Antibody Fv designs against L-rhamnose mutarotase

The target is L-rhamnose mutarotase: MKRYGSIIGVRPEKLEEYKKLHAAVWPEVLRTIRECHIRNYSIYYKDGLLFSYYEYVGTDYEADMKKMAADPVTQKWWTFCEPCQQPLDTRADGEWWAVMEEVFHTD

The starting Fv, numbered sequentially along VH and VL, is: VH: QVQLVQSGAEVKKPGASVKVSCKGSGYTFTDYYIHWVRQAPGQRLEWIGEIYPKKGETKYNQKFKGRVTLTVDISASTAYMELSSLRSEDTAVYYCARREKNKGLDIWGQGTLVTVSS VL: DVVMTQSPLSLPVTPGEPASISCRSSQSLRLFGRPPLLNWYLQKPGQSPQLLIYGVSNRASGVPDRFSGSGSGTDFTLKISRVEAEDVGVYYCMQHFEVPPTFGQGTKVEIK

This is the structural model for those sequences.
Amino acid sequence: MKRYGSIIGVRPEKLEEYKKLHAAVWPEVLRTIRECHIRNYSIYYKDGLLFSYYEYVGTDYEADMKKMAADPVTQKWWTFCEPCQQPLDTRADGEWWAVMEEVFHTD
Amino acid sequence: QVQLVQSGAEVKKPGASVKVSCKGSGYTFTDYYIHWVRQAPGQRLEWIGEIYPKKGETKYNQKFKGRVTLTVDISASTAYMELSSLRSEDTAVYYCARREKNKGLDIWGQGTLVTVSS
Amino acid sequence: DVVMTQSPLSLPVTPGEPASISCRSSQSLRLFGRPPLLNWYLQKPGQSPQLLIYGVSNRASGVPDRFSGSGSGTDFTLKISRVEAEDVGVYYCMQHFEVPPTFGQGTKVEIK
Repeated sequence: MKRYGSIIGVRPEKLEEYKKLHAAVWPEVLRTIRECHIRNYSIYYKDGLLFSYYEYVGTDYEADMKKMAADPVTQKWWTFCEPCQQPLDTRADGEWWAVMEEVFHTD
Repeated sequence: QVQLVQSGAEVKKPGASVKVSCKGSGYTFTDYYIHWVRQAPGQRLEWIGEIYPKKGETKYNQKFKGRVTLTVDISASTAYMELSSLRSEDTAVYYCARREKNKGLDIWGQGTLVTVSS
Repeated sequence: DVVMTQSPLSLPVTPGEPASISCRSSQSLRLFGRPPLLNWYLQKPGQSPQLLIYGVSNRASGVPDRFSGSGSGTDFTLKISRVEAEDVGVYYCMQHFEVPPTFGQGTKVEIK
């Protein structure tokens, strides 16, 4: 099992739209997340920032991420979510959400 | 003005090596990736590799692995591409280009023609 | 390697008319948490390539707003709303999503 923490900005004028979308995530998107072995997926908001956390319980992360990206409903879902987001200038090359370093964990 | 200026044309024999330089000016050299791309006559563009000057990190097209070395001299704001064991198929115009992270190749050098003749 | 396929390969245009170039990738260029690094370049006769569009739809600095990019997954499009004489040359799409980055075959745009 591997834990993933990430952070991204949200455009102020799009925050309510983003919250509405995530209050009623499309069932097929949720199904794809589960089929790609993602568990305990949460997104938090504070001070213009979105913080995501999820756990990956599969065996091949890259293959599962490609499977998620191949899903047409998930692709459509991202066309609604991504315009609300504002990538951070501090993100690494190749990132949309900036990956966070885990500095503490306890079971 | 931001620019990349490359070394001049080279004529080489099969089996030799060539080293092409790419000098950046008008910007902070260590803030941008440097990519190398070639174009054989009448052919599409082909990526060779990249180097991040700040960290010295490189990535190579596996097609050229073992024959290409990318380096930088930060104090001279200059990147180098060395290609060894040249073949006639290596005849092309070689470009350097810079890239900010998560963006495109926004400034290109003028190109360096390398001719490998048997 | 990801194969990039452009259509058409030759595009004669009349000045003032719209033009459209498509680019298809052999695998999806969209993954969760990774930006869609699909770029468009123009190479005018005798010149180095110049960046038009990066990240599917972002115009590079100094690029006129008659150029626009769109697409997702495997299918991408560059549109020129009103072609001008200065727009002639070969247009390339490029994916920088997987290593090695790869280019399409090019689309030659010329005035008819």

All structures and outcomes here are computational predictions for the binding interface, not measurements.

The first design mutates VH lysine 101 to glutamine, in CDR-H3. It is predicted to be strongly detrimental relative to the starting Fv, which remains the baseline. The lysine hydrogen-bonds to the backbone of target Asp89 and Arg91 and rests against Asp93, whereas the glutamine variant cannot be placed reliably. A positive charge may matter beside this acidic loop.

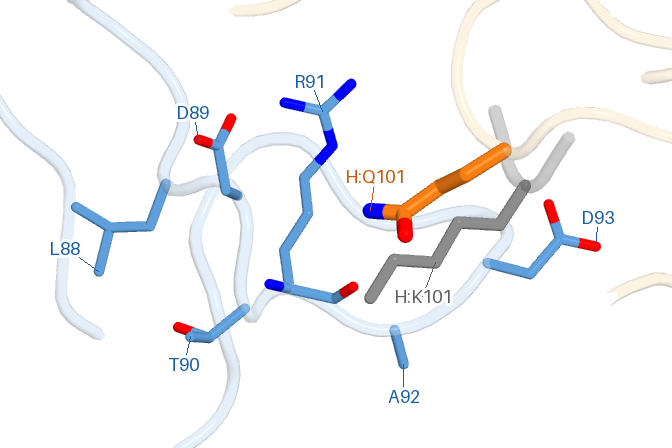
VH lysine 101 (gray) to glutamine (orange), overlaid on the baseline pose, with target Leu88 to Asp93 in blue. Each close-up shows one of several predicted models, with close polar atoms joined by dashes; the text counts only contacts that most of the models share.

The next design mutates VL leucine 31 to phenylalanine, glycine 33 to lysine and arginine 34 to isoleucine, all in CDR-L1. Per the model, this probably enhances recognition of the target, and it becomes the baseline. VL Phe31 extends the helix contact from target Met65 and Lys66 to Tyr61 and Glu62. VL Lys33 gives up glycine's backbone hydrogen bond with target Trp96, but bonds to Ser52 and lies against Tyr54 and Trp97. VL position 34 stays peripheral. Elsewhere, VL Phe32 gains target Ile38 and Tyr41, VL Glu98 pairs with target Lys66, and VL Pro35 loses target Gly94 and Glu95. Fuller packing may explain the gain, though no mutation is isolated.

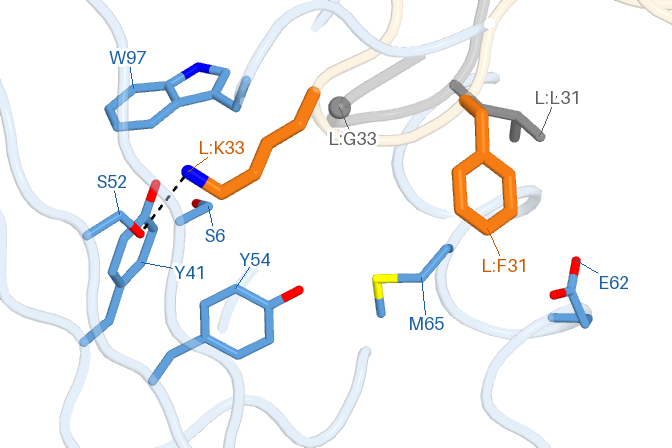
VL leucine 31 to phenylalanine and glycine 33 to lysine, with target Ser52, Tyr54, Glu62, Met65 and Trp97.

With VH asparagine 102 to valine and VL glutamate 98 to aspartate, predicted binding deteriorates sharply, and the baseline stands. The asparagine hydrogen-bonds along the target loop from Ala92 to Glu95, and the glutamate forms a salt bridge with target Lys66. The variant has no dependable pose. Valine's lack of a polar side chain and aspartate's shorter reach could each contribute.

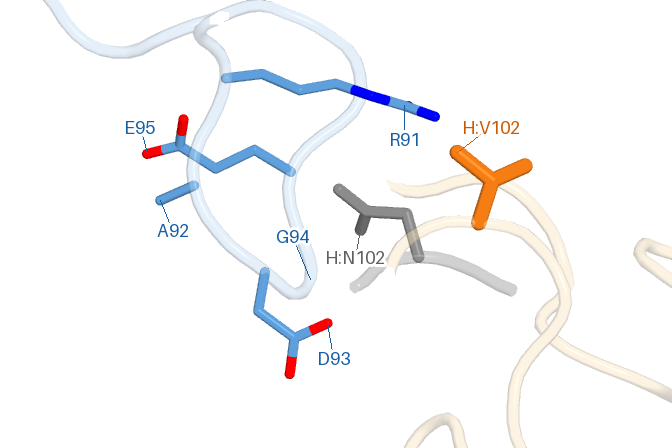
VH asparagine 102 to valine, overlaid on the baseline pose, with target Arg91 to Glu95.

Mutating VH tyrosine 33 to arginine and VL phenylalanine 32 to isoleucine is computed to be detrimental, so neither is kept. VH Arg33 turns a packing contact with target Asp93 into a salt bridge, but VH Asn102 loses hydrogen bonds to that loop, and VH Lys101 comes close to the like-charged target Arg91. VL Ile32 keeps target Tyr54, Met65 and Met68 while losing Ile38, Tyr41 and Trp78. The new charge pair apparently cannot offset these losses.

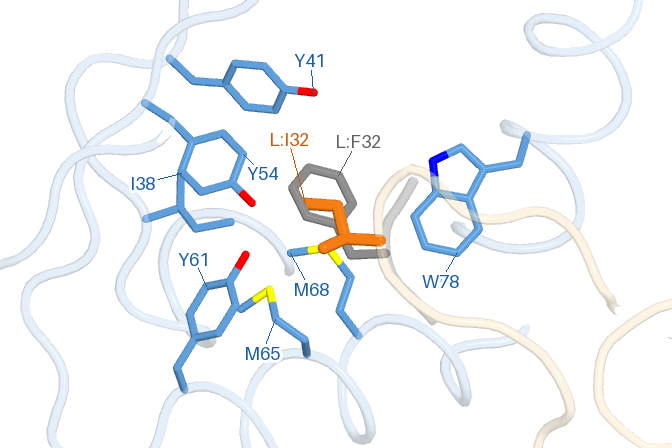
VL phenylalanine 32 to isoleucine, with target Ile38, Tyr41, Tyr54, Met65, Met68 and Trp78.

Per the model, VL phenylalanine 31 to tyrosine with VL phenylalanine 32 to leucine probably impairs recognition, and the baseline is unchanged. VL Tyr31 loses target Tyr61 and Glu62, and VL Leu32 loses target Ile38, Tyr41 and Met65. VL Ser28 picks up target Ala69 and VL Lys33 bonds to target Tyr41, but the thinner hydrophobic packing seems to weigh more.

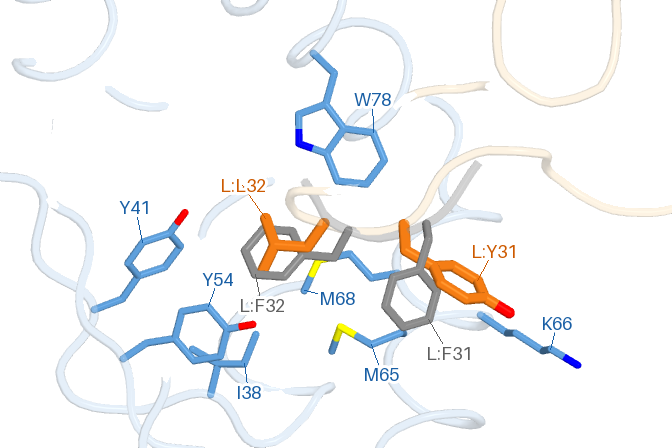
VL phenylalanine 31 to tyrosine and phenylalanine 32 to leucine, with target Tyr41, Tyr54, Met65, Lys66 and Trp78.

For VH arginine 99 to tryptophan with VH asparagine 102 to serine, modelled binding deteriorates greatly, and both are dropped. No reliable complex emerges. Tryptophan cannot replace the arginine's salt bridge with target Asp93, and serine may be too short to reproduce the asparagine's hydrogen bonds to the surrounding backbone.

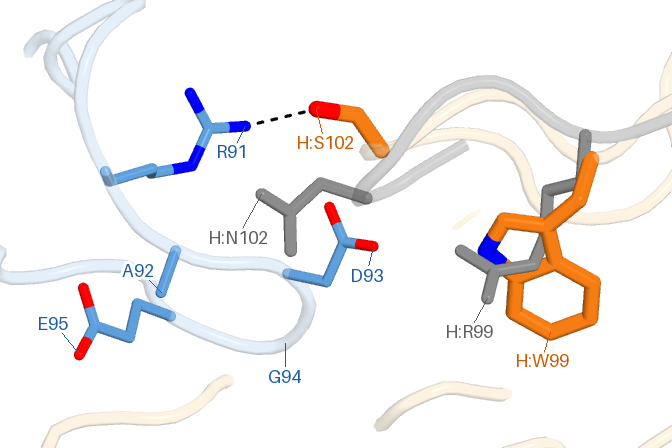
VH arginine 99 to tryptophan and asparagine 102 to serine, with target Arg91 to Glu95.

Another design combines VH tyrosine 52 to asparagine with VL phenylalanine 31 to arginine. The predicted effect is beneficial, and both enter the baseline. VH position 52, in CDR-H2, makes no consistent target contact with either side chain. VL Arg31 keeps target Met65 and Lys66, loses Tyr61 and Glu62, and brings its positive charge near that of Lys66. VL Glu98 loses its salt bridge, while VL Lys33 gains a hydrogen bond to target Tyr41. These contacts do not readily explain the improvement.

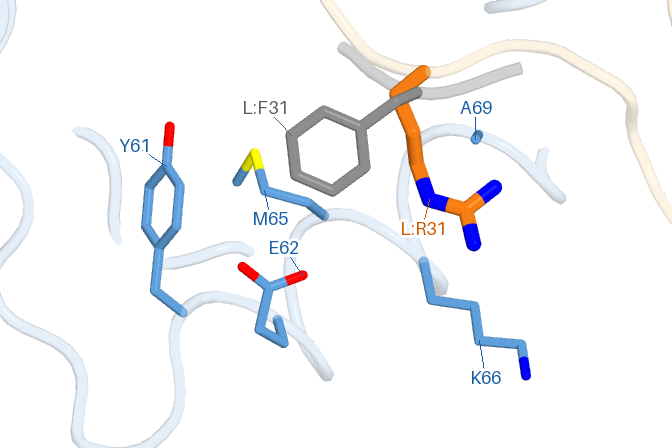
VL phenylalanine 31 to arginine, with target Tyr61, Glu62, Met65, Lys66 and Ala69.

The next mutations are VH arginine 99 to serine, VL serine 28 to aspartate and VL arginine 30 to lysine. Per the model, they probably impair recognition severely, and none is kept. In the baseline, VH Arg99 pairs with target Asp93, VL Arg30 pairs with target Glu82 and lies on Trp78, and VL Ser28 only grazes target Ala69. The variant's placement is uncertain, but disturbing both salt bridges at once is a plausible cause.

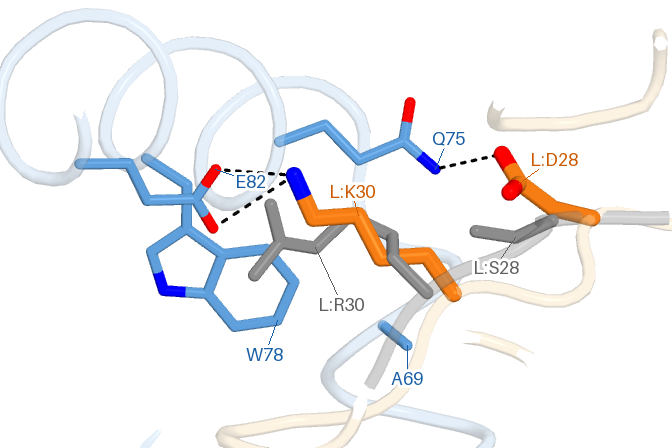
VL serine 28 to aspartate and arginine 30 to lysine, with target Ala69, Gln75, Trp78 and Glu82.

For VL arginine 31 to tyrosine, phenylalanine 32 to leucine and lysine 33 to phenylalanine, binding is expected to deteriorate greatly, so the baseline holds. VL Tyr31 still meets target Met65 and Lys66, but VL Leu32 loses target Ile38 and Tyr41. VL Phe33 sits among target Tyr41, Tyr54 and Trp97 and recovers the Trp96 backbone bond, yet cannot hydrogen-bond to Tyr41 or Ser52. Despite its aromatic lining, this site may prefer a side chain with a polar tip.

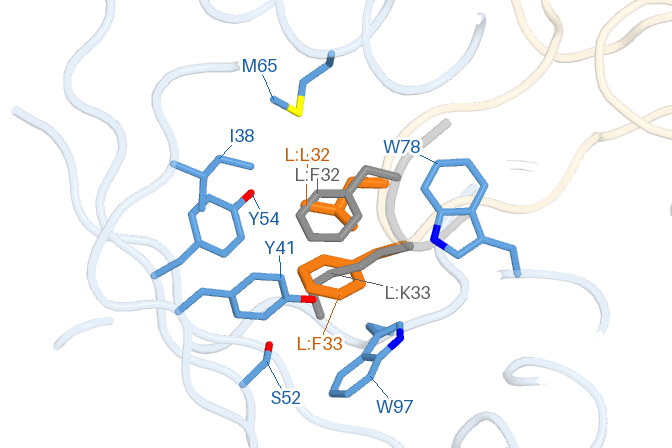
VL phenylalanine 32 to leucine and lysine 33 to phenylalanine, with target Ile38, Tyr41, Ser52, Tyr54 and Trp97.

VH asparagine 102 to aspartate with VL arginine 31 to asparagine is predicted to be highly detrimental and is set aside. The model finds no convincing pose. Aspartate matches asparagine in size but lacks the amide that donates hydrogen bonds to backbone, and it would put negative charge near target Asp93 and Glu95. The shorter VL Asn31 might also lose packing against target Met65 and Lys66.

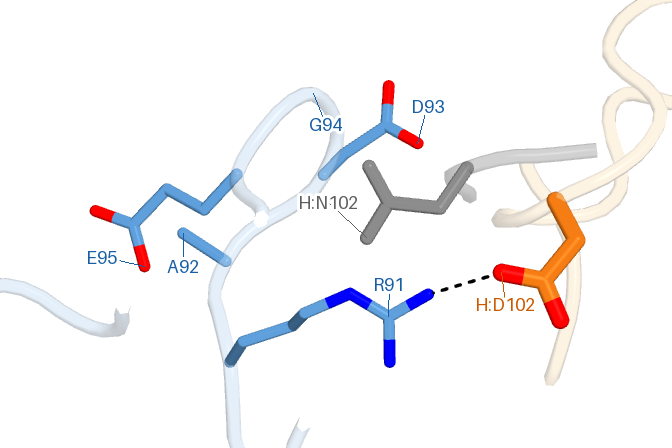
VH asparagine 102 to aspartate, with target Arg91 to Glu95.

Per the model, VH lysine 101 to asparagine probably impairs recognition, and the lysine stays. Asparagine still touches target Asp93 but loses the hydrogen bonds to the backbone of Asp89 and Arg91. Together with the glutamine result, this suggests that a neutral amide cannot stand in for lysine's reach and charge.

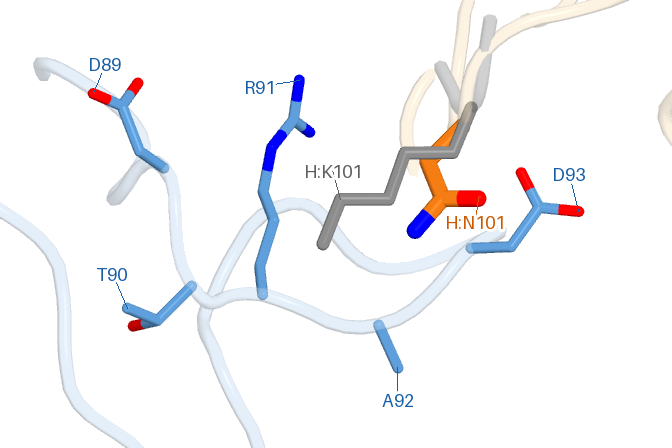
VH lysine 101 to asparagine, with target Asp89 to Asp93.

For VL lysine 33 to arginine, predicted binding improves, and the design becomes the baseline. Arginine retains the hydrogen bonds to target Tyr41 and Ser52 and the contact with Trp97, gives up Tyr54, and restores the backbone bond with Trp96. Nearby, VL Arg30 gains target Gln75 and VL Pro35 trades target Glu82 for Gly94, while VL Phe32 loses target Ile38 and VH Asn102 loses target Glu95. The longer side chain may reach its polar partners while letting the backbone settle against the target.

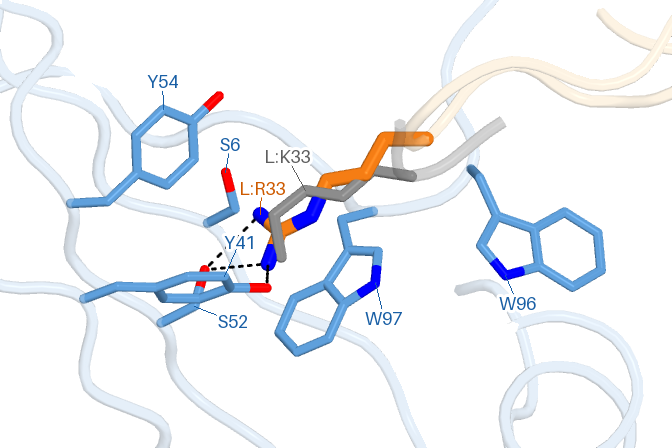
VL lysine 33 to arginine, with target Tyr41, Ser52, Tyr54, Trp96 and Trp97.

For VH asparagine 102 to aspartate with VL arginine 30 to tyrosine, the computed verdict is strongly detrimental, and neither is carried forward. VH Asp102 forms a salt bridge with target Arg91 but loses the hydrogen bonds along Ala92 to Gly94, and VH Tyr33 and VH Lys101 come away from target Asp93. VL Tyr30 lies against target Ala69 and Gln75, abandoning Trp78 and the Glu82 salt bridge. Both binder loops appear to loosen.

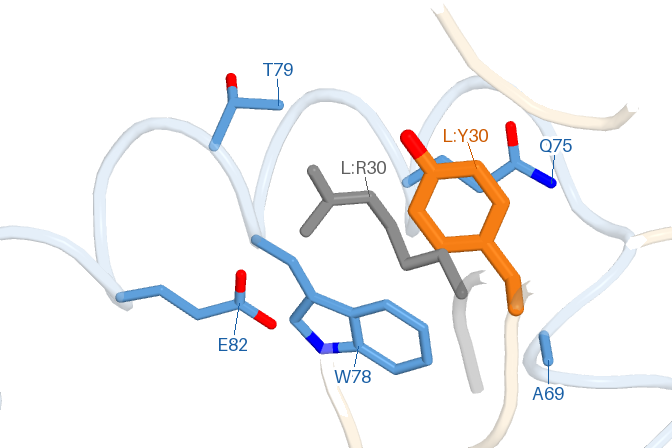
VL arginine 30 to tyrosine, with target Ala69, Gln75, Trp78 and Glu82.

Per the model, VH asparagine 102 to glycine with VL proline 35 to arginine probably impairs recognition greatly, leaving the baseline in place. Of the asparagine's contacts, glycine keeps only the bond from its own backbone to target Asp93. VL Arg35 stays on target Trp96, pairs with Glu82 and bonds to the Gly94 backbone, while VL Arg30 loses target Gln75. Losing the asparagine side chain, and perhaps proline's rigidity, seems to outweigh the additions.

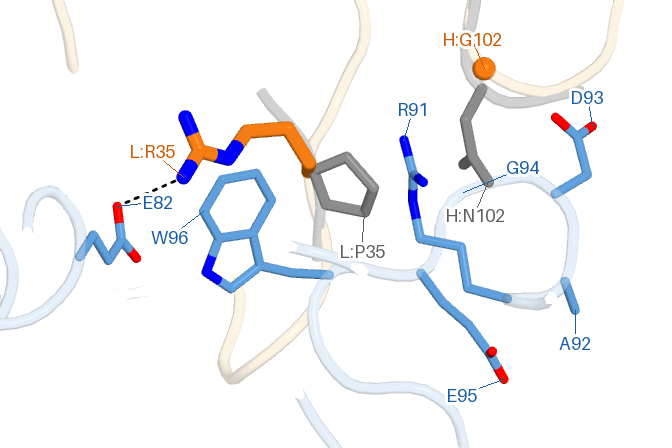
VH asparagine 102 to glycine and VL proline 35 to arginine, with target Glu82 and Arg91 to Trp96.

With VH tyrosine 33 to arginine, VL arginine 30 to tyrosine and VL arginine 33 to glycine, modelled binding deteriorates sharply, and the design is dropped. There is no trustworthy pose to inspect. The VL mutations remove the side chains that engage target Glu82, Tyr41 and Ser52, which may account for the result, though the VH change beside target Asp93 could also contribute.

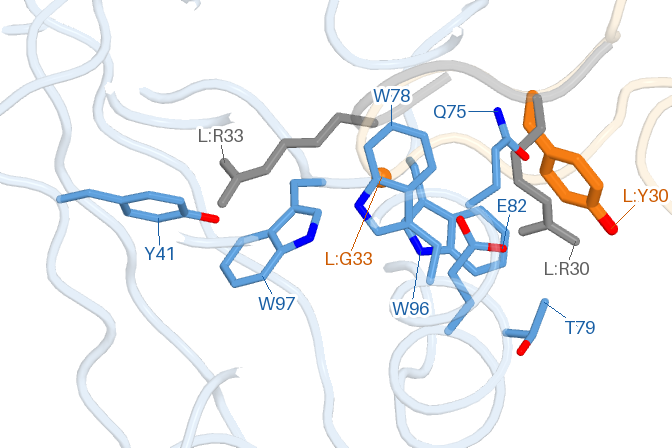
VL arginine 30 to tyrosine and arginine 33 to glycine, overlaid on the baseline pose, with target Tyr41, Trp78, Glu82, Trp96 and Trp97.

The best design overall carries VH Asn52 and VL Arg31, Arg33 and Ile34: VH: QVQLVQSGAEVKKPGASVKVSCKGSGYTFTDYYIHWVRQAPGQRLEWIGEINPKKGETKYNQKFKGRVTLTVDISASTAYMELSSLRSEDTAVYYCARREKNKGLDIWGQGTLVTVSS VL: DVVMTQSPLSLPVTPGEPASISCRSSQSLRRFRIPPLLNWYLQKPGQSPQLLIYGVSNRASGVPDRFSGSGSGTDFTLKISRVEAEDVGVYYCMQHFEVPPTFGQGTKVEIK

It is predicted to bind far better than the starting Fv, with a confidently modelled interface. In this structure VL Arg31 also forms a salt bridge with target Glu62 and touches Ala69.

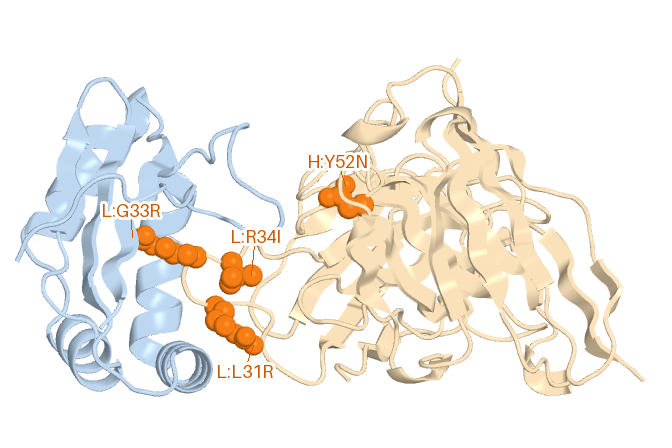
The final complex, with the target pale blue, the Fv pale orange and side chains that differ from the start as orange spheres.

Against the target loop from Asp89 to Gly94, the predictions favor positive charge and hydrogen-bond donors: VH Arg99, Lys101 and Asn102, with VH Tyr33 resting on target Asp93. Neutral amides at VH position 101 are disfavored. Every design replacing VH Asn102 fares far worse, although each also carries another mutation.

In CDR-L1, the predictions favor VL Arg30 against target Trp78 and Glu82, and the aromatic VL Phe32 among target Tyr41, Tyr54, Met65, Met68 and Trp78. VL position 33 does best with a long hydrogen-bond donor reaching target Tyr41 and Ser52, and arginine there is the only gain traced to a single mutation. VL Arg31 appears to suit the helix around target Glu62, while the contributions of VH Asn52 and VL Ile34 are unresolved. The combined mutations argue against smaller aliphatic residues at VL position 32, against replacing VL Arg30, and against adding a salt bridge at the cost of existing packing or hydrogen bonds to the target backbone.